Substitutions in a minibinder against a cupin family protein

The starting design is a helical minibinder of 94 residues, modelled against a quercetin dioxygenase-like cupin family protein from Actinomycetes. Its second helix lies against the beginning of the target chain, its fourth helix meets a loop near the end of that chain, and its short tail reaches toward the target's strands.

Target sequence: MRVTETPNAVMTTYASPTQGSQELSVWRVEMKATAQGPVHVVDSEQVWTGLSGHARISLGTEELELKAGEALVLPAGVERQVTATEDFTAVVSGYGHAKVSVPGEDTDRGTPPWIS

Starting binder sequence: SETEKAMKKFLRKFKKGLISEEEFEKFYKWLVKMVKKMNLEKLEKFIKSFNEFLEEFSELVEEMAEEHEHGHSEEELELAKRMLRFLKFLFIGV

This is the structural model for those sequences.
């Protein structure tokens, strides 16, 4: 398993293309209460499955909640932002070659190190 | 600021070929710790300078990739691309 830390989260990669998969990546996200990621877009679908705690997810113009035992589908091409309202953990499943972009930037940022 | 000075020093050392994988890991971990301590005002200033740093570093890696076709080490280029990828995602964590 590979671990990547950023200021707003810790990601643990369970499976990915560099770890032998063909298409899919699966990773765990851990966020401390009040942590907030940026608004961003992913060019492929992700499924977020809550394990513990609670997060609020802005998805396009909607505000959604995710808690333990629930799952949300985050579609390709829709702006999202995740905020942990409690210490929060989830498992995320997505495309192993996903490209991430930030609104207002002309080019994508490539594939995150916790996905590839 | 302290982070601005560190980012400029990183670029200077990178241009001289003086950034090892270990040195990058220390720089990255230190940067994560510094950002976690920032209040909103400091964070807004940091993001502006960090974006300028990313643009400059991305250009250096791009130049290295062009020269690689003409003789640069594959290992050096792979390390540079990995460093850029980690830095590009500093704020995108989820």

On the binder's second helix, Tyr28, Val32, Val35 and Lys36 gather around target residues Glu5 to Pro7. On the fourth, Arg85, Phe86, Lys88 and Phe89 meet the target loop from Arg109 to Trp114. In the tail, Leu90 touches target Pro7, Ile92 sits by target Pro38 and His40, and Val94 rests among hydrophobic strand residues.

Nothing here is measured in a laboratory: all structures and outcomes are computed. Each variant is built on and compared with the baseline, the best design so far.

The binder carrying Arg85 to Gln is predicted to outperform the starting design in binding the target. Arginine only rests against target Pro113. Glutamine keeps that contact and adds hydrogen bonds to the target's Thr111 backbone and Ser116. Its shorter side chain ends in an amide that can both donate and accept hydrogen bonds, which probably suits this part of the loop. Gln85 enters the baseline.

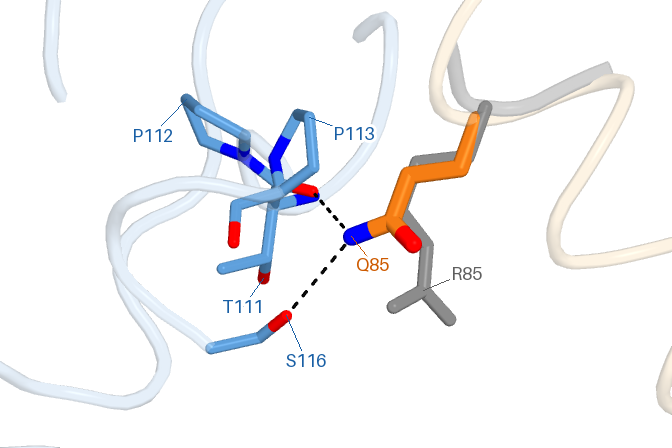
Arg85 to Gln, with the old side chain in gray, the new one in orange, and target Thr111, Pro112, Pro113 and Ser116 in blue. Only one of the repeated predictions is pictured each time, with dashes for its possible hydrogen bonds; some don't hold up in repeat predictions, and the text doesn't count them.

Taken alone, the Phe89 to Asn variant is expected to bind less tightly than the baseline. The phenyl ring spans target Val100 and the whole stretch from Arg109 to Trp114. Asparagine hydrogen bonds to the Arg109 backbone but otherwise covers only Pro112 to Trp114. Binder Ile92 also leaves target Pro38, Val102 and Arg109 while gaining Trp114. The new bond seems a poor exchange for broad aromatic packing, and Phe89 stays.

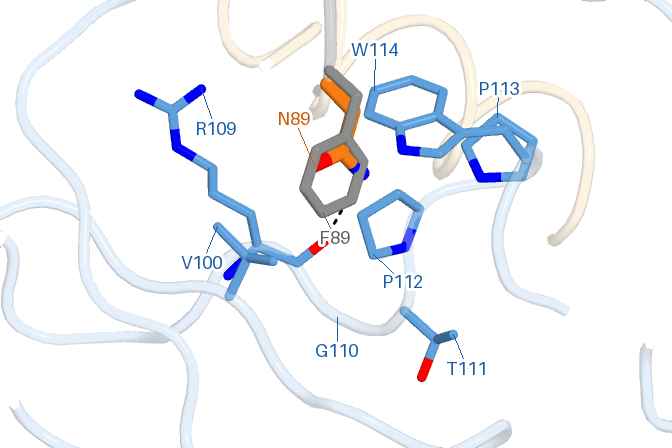
Phe89 to Asn, beside target Val100 and the loop from Arg109 to Trp114.

With Tyr28 to Lys, Phe86 to Ile and Ile92 to Phe, the binder's predicted hold on the target loosens. Lys28 lacks the tyrosine's hydrogen bond to the target Glu5 backbone, and Ile86 loses target Thr4 and only grazes Pro113. Binder Val32 and Val35 also come away from target Pro7. Phe92 reaches more of the target than isoleucine does, adding Val100, Trp114 and a backbone hydrogen bond to Thr6, but the losses apparently outweigh this. The baseline stands.

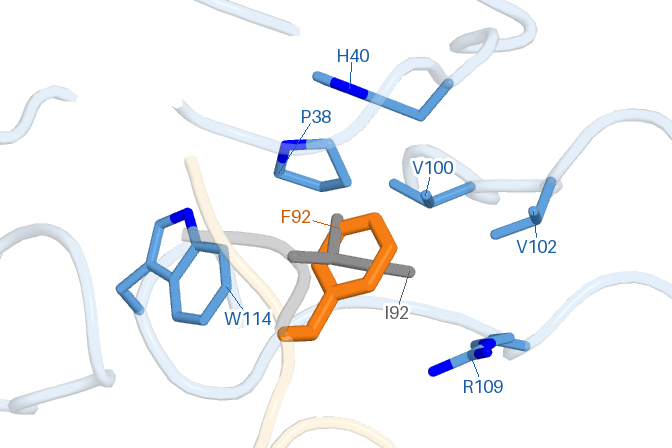
Ile92 to Phe, among target Pro38, His40, Val100, Val102, Arg109 and Trp114.

Carrying Lys88 to Gln, the binder forms an interaction whose computed strength roughly matches the baseline's. Glutamine gives up the lysine's packing against target Arg109 but keeps the hydrogen bond to it. That bond comes from the binder's backbone, which may explain why the side chain can change at little cost. Lys88 is retained.

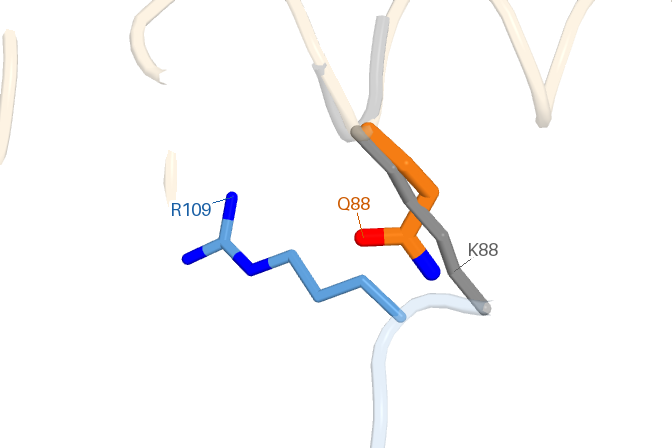
Lys88 to Gln, next to target Arg109.

The binder with Val32 to Trp is predicted to fall far short of the baseline in binding. Tryptophan touches the same target residues as valine, Glu5, Thr6 and Pro7, but its neighbours suffer. Binder Tyr28 loses its hydrogen bond to Glu5, Lys36 its salt bridge to Glu5, and Val35 its contact with Pro7. The bulky indole probably props the helix away from the target, and the substitution is dropped.

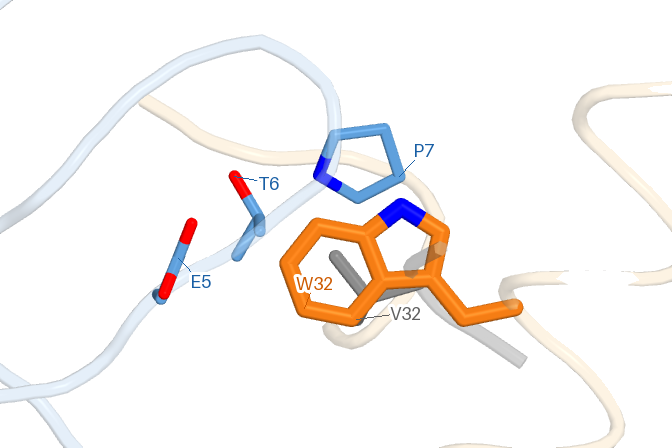
Val32 to Trp, against target Glu5, Thr6 and Pro7.

Taken together, Lys36 to Tyr, Leu90 to Ala and Ile92 to Lys are expected to make binding much less tight. The variant has no reliable modelled placement, so only the old contacts offer clues. The substitutions remove the charge that pairs with target Glu5, shorten a side chain touching target Pro7, and put a positive charge near target Val102 and Arg109. Any of these could contribute, and none is kept.

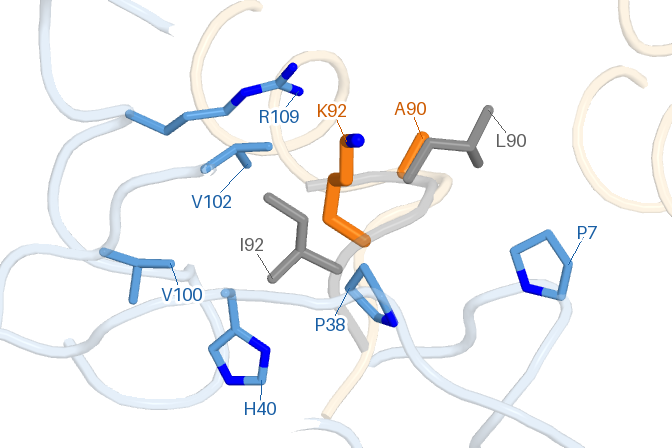
Ile92 to Lys and Leu90 to Ala, with target Pro7, Pro38, His40, Val100, Val102 and Arg109.

With Lys88 to Trp, Gly93 to Leu and Val94 to Phe, the modelled hold loosens greatly. Trp88 preserves the contacts with target Arg109. Where glycine only brushes the target, Leu93 meets Asn8, Ala9, Met31 and Gly37 and makes a backbone hydrogen bond to Trp114. However, Phe94 loses target Met31 and the backbone bond to His40, and binder Phe91 loses its bond to target Asn8. The enlarged tail may be too crowded to seat well. The baseline is unchanged.

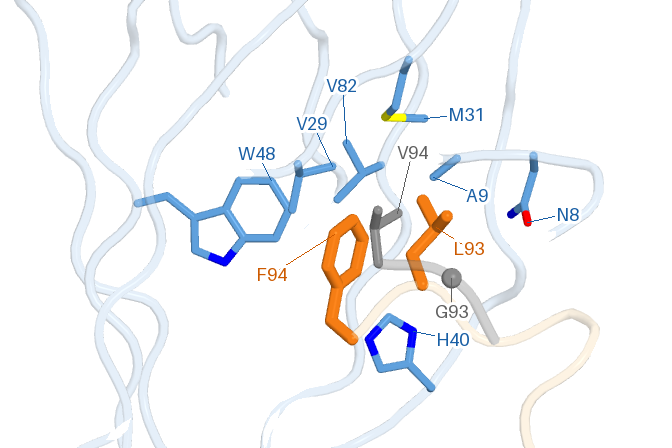
Val94 to Phe and Gly93 to Leu, among target Asn8, Ala9, Val29, Met31, His40, Trp48 and Val82.

Carrying Gln85 to Phe, the binder forms a far weaker predicted interaction than the baseline does. The ring lies along target Thr111, Pro112 and Pro113 but cannot make the glutamine's hydrogen bonds. Binder Lys88 also loses its packing against target Arg109, and Ile92 trades target His40 and Val102 for Trp114. Nonpolar surface seems unable to replace polar pairing here, so Gln85 remains.

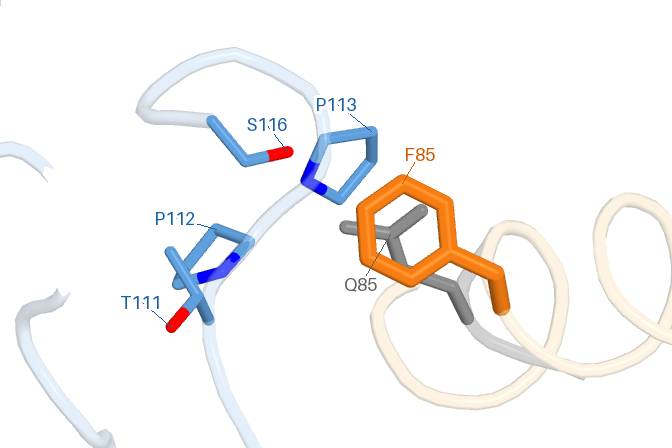
Gln85 to Phe, beside target Thr111, Pro112, Pro113 and Ser116.

The binder bearing Val35 to Leu, Lys88 to Arg and Phe89 to Tyr underperforms the baseline in predicted binding by a wide margin. Its position on the target is too uncertain for contacts to explain why. Each substitution looks conservative, yet each enlarges a residue that already touches the target, so crowding is one possibility. All are set aside.

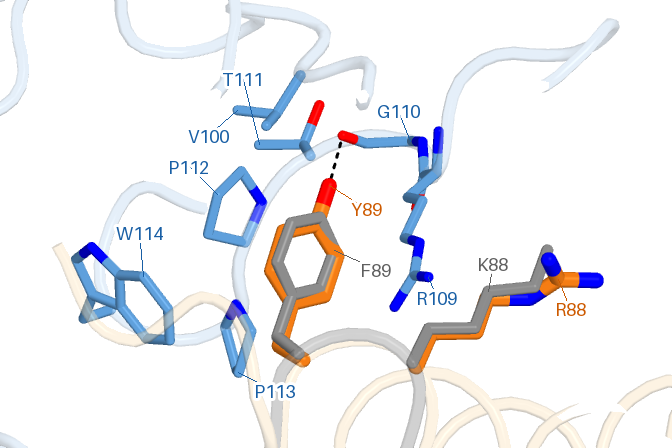
Phe89 to Tyr and Lys88 to Arg, with target Val100 and the loop from Arg109 to Trp114.

On its own, the Val35 to Ala variant is expected to bind more tightly than the baseline. Alanine still reaches target Pro7, and binder Phe91 now packs there too, although Ile92 loses target His40. A smaller side chain may let the helix and tail settle more closely around the proline ring. Ala35 joins Gln85 in the baseline.

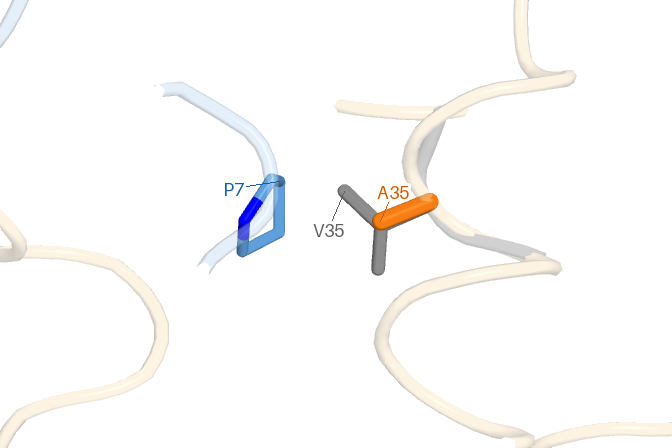
Val35 to Ala, next to target Pro7.

With Lys42 to Glu, the predicted hold is essentially unchanged. This position lies on the binder's third helix, and neither side chain makes lasting contact with the target, which is probably why even a charge reversal matters so little. The baseline keeps Lys42.

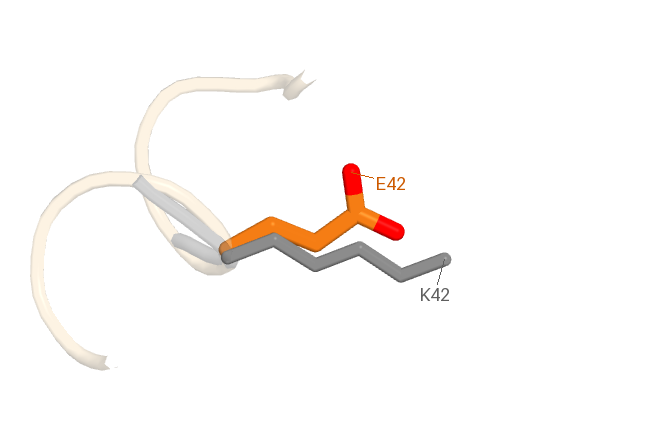
Lys42 to Glu, with no target residue near enough to draw.

Carrying Leu90 to His, the binder forms an interaction computed to be much weaker than the baseline's. Both side chains lie against target Pro7, and the contacts do not explain the drop. A polar imidazole may simply be a poorer partner than leucine for the nonpolar proline ring. Leu90 stays.

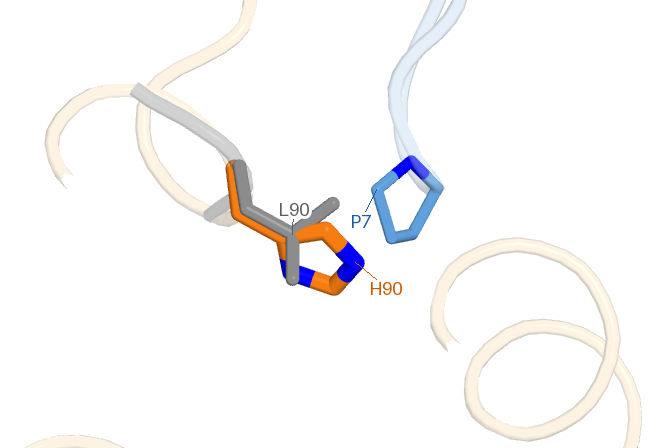
Leu90 to His, next to target Pro7.

The binder with Leu40 to Glu, Lys42 to Glu and Phe86 to Tyr is predicted to outperform the baseline in binding. Neither glutamate, both on the third helix, engages the target steadily, and Tyr86 touches target Thr4 and Pro113 just as phenylalanine does. The difference appears in the tail, where Ile92 and Val94 gain backbone hydrogen bonds to target Asn8. Lys42 to Glu has little effect alone, but the gain cannot be assigned to any one substitution. All three pass into the baseline.

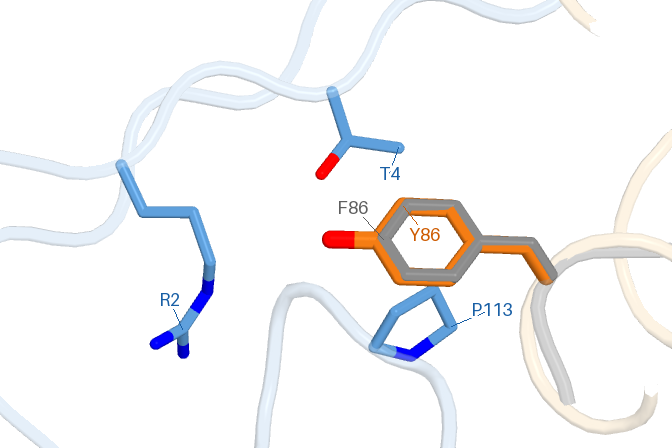
Phe86 to Tyr, with target Arg2, Thr4 and Pro113.

As a set, Val32 to Phe, Lys88 to Trp and Ile92 to Met are expected to leave the binder far less tightly bound. No dependable arrangement of the complex emerges. A ring at position 32 might crowd target Glu5 to Pro7, as tryptophan seems to, but the changes beside target Arg109 and Pro38 could matter too. The variant is discarded.

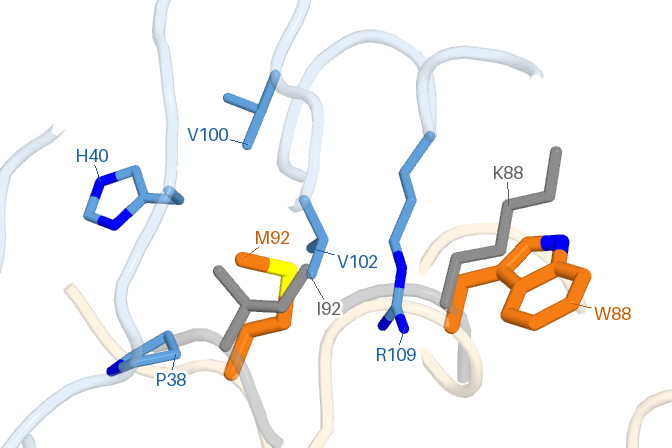
Ile92 to Met and Lys88 to Trp, with target Pro38, His40, Val100, Val102 and Arg109.

With Gln85 to Arg, Tyr86 to Lys and Lys88 to Ser, the computed hold loosens. Arg85 keeps a hydrogen bond to the target Thr111 backbone but loses Ser116 and Pro113. Lys86 scarcely reaches target Thr4 and Pro113, and Ser88 retains only the backbone bond to target Arg109. The bonds from binder Ile92 and Val94 to target Asn8 also disappear. Thinner packing along the fourth helix is a plausible cause, and the baseline stands.

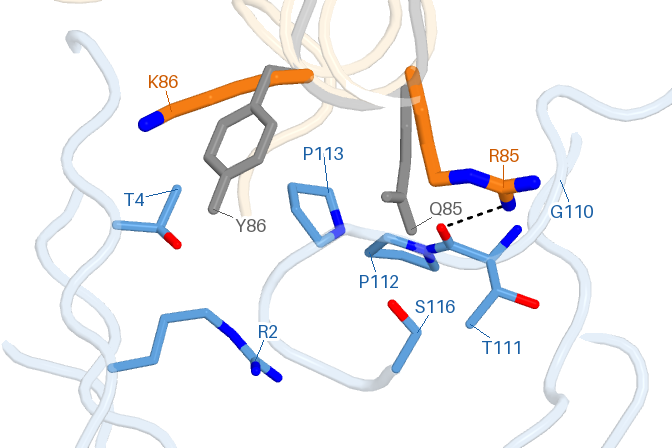
Gln85 to Arg and Tyr86 to Lys, with target Arg2, Thr4, Gly110 to Pro113, and Ser116.

Carrying Tyr28 to Ser, Val32 to Trp and Ala35 to Gln, the binder forms a much weaker modelled interaction. Ser28 and Gln35 make no lasting target contact, and Trp32 keeps only target Pro7. Binder Lys36 loses target Glu5 and Pro7, and Tyr86 loses target Pro113, though Val94 gains target Met11. The second helix appears largely to have let go. None of these substitutions is carried forward.

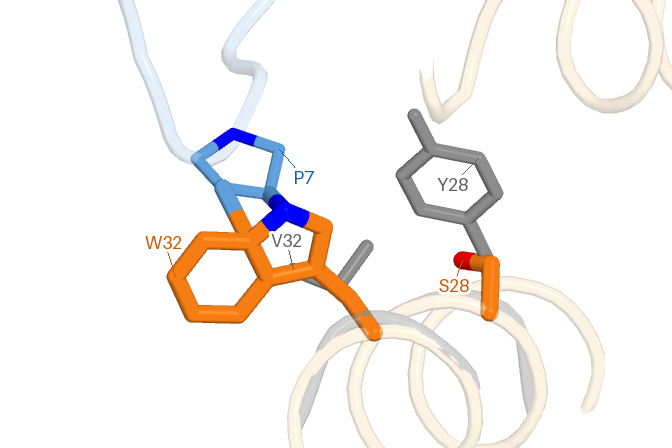
Val32 to Trp and Tyr28 to Ser near target Pro7, with the old binder overlaid on the new pose.

The binder with Gln85 to Leu is predicted to underperform the baseline in binding. Leucine is similar in size to glutamine and still touches target Pro113, but the hydrogen bonds to Thr111 and Ser116 are gone. With no other contact changing, this supports the inference that the amide is what counts. Gln85 is kept.

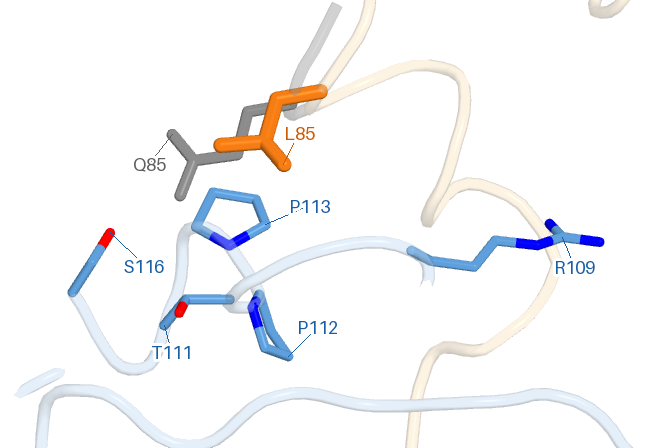
Gln85 to Leu, beside target Arg109, Thr111, Pro112, Pro113 and Ser116.

In combination, Lys8 to Asn, Phe89 to Asn and Leu90 to Phe are expected to give looser binding than the baseline. Binder position 8, on the first helix, has no stable target contact either way, and Phe90 still meets target Pro7. Asn89 again exchanges broad packing for a hydrogen bond to the target Arg109 backbone. In the tail, Phe91 leaves target Pro7 and bonds to target Asn8, while Ile92 trades target Asn8 and Pro38 for His40 and Val100. Given its effect alone, Phe89 to Asn probably contributes to the loss. The variant is not adopted.

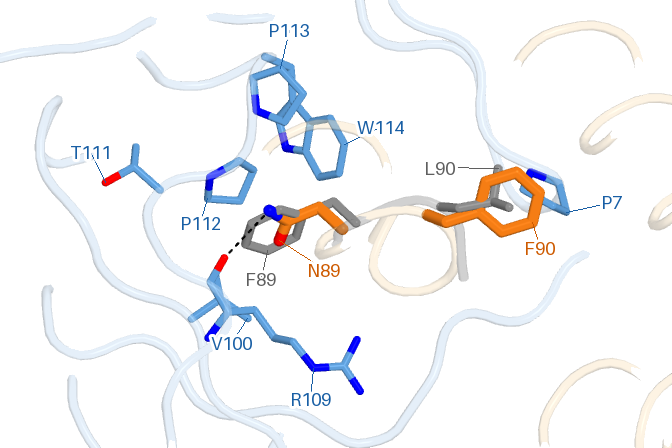
Phe89 to Asn and Leu90 to Phe, with target Pro7, Val100, Arg109 and Thr111 to Trp114.

The best design overall carries Val35 to Ala, Leu40 to Glu, Lys42 to Glu, Arg85 to Gln and Phe86 to Tyr. Its predicted binding is far better than that of the starting design, and its interface is modelled with confidence.

Final binder sequence: SETEKAMKKFLRKFKKGLISEEEFEKFYKWLVKMAKKMNEEELEKFIKSFNEFLEEFSELVEEMAEEHEHGHSEEELELAKRMLQYLKFLFIGV

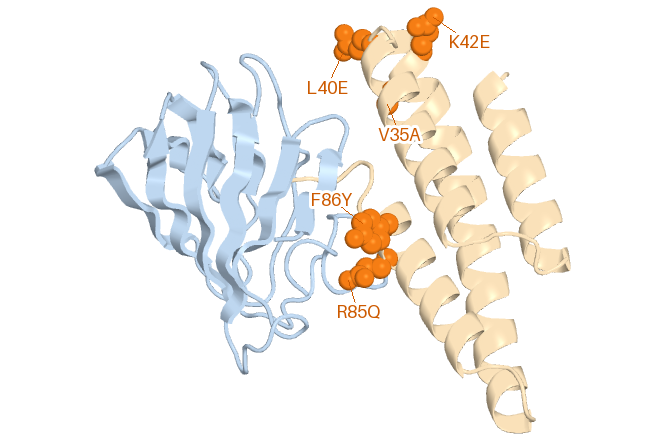
The whole final complex, with the target in pale blue, the binder in pale orange, and side chains that differ from the start as orange spheres.

Around target Glu5 and Pro7, the predictions favor a close-fitting helix, with compact binder residues Val32 and Ala35 flanked by a hydrogen bond from Tyr28 and a salt bridge from Lys36. Nonpolar Leu90 meets the same proline from the tail. Along the target loop from Arg109 to Ser116, they favor an amide at binder position 85 and a broad phenyl ring at 89, probably with another aromatic ring at 86. Position 88 bonds through its backbone and accepts either lysine or glutamine.

In the tail, the favored design keeps Ile92, Gly93 and Val94, with backbone hydrogen bonds to target Asn8 and His40 and the valine against target Val29, Met31 and Trp48, although the evidence for these positions comes only from combined substitutions. The predictions argue against a bulky ring at 32, a hydrophobic replacement at 85, a small polar residue at 89 and histidine at 90. More generally, they favor side chains that fit without displacing their neighbours' contacts.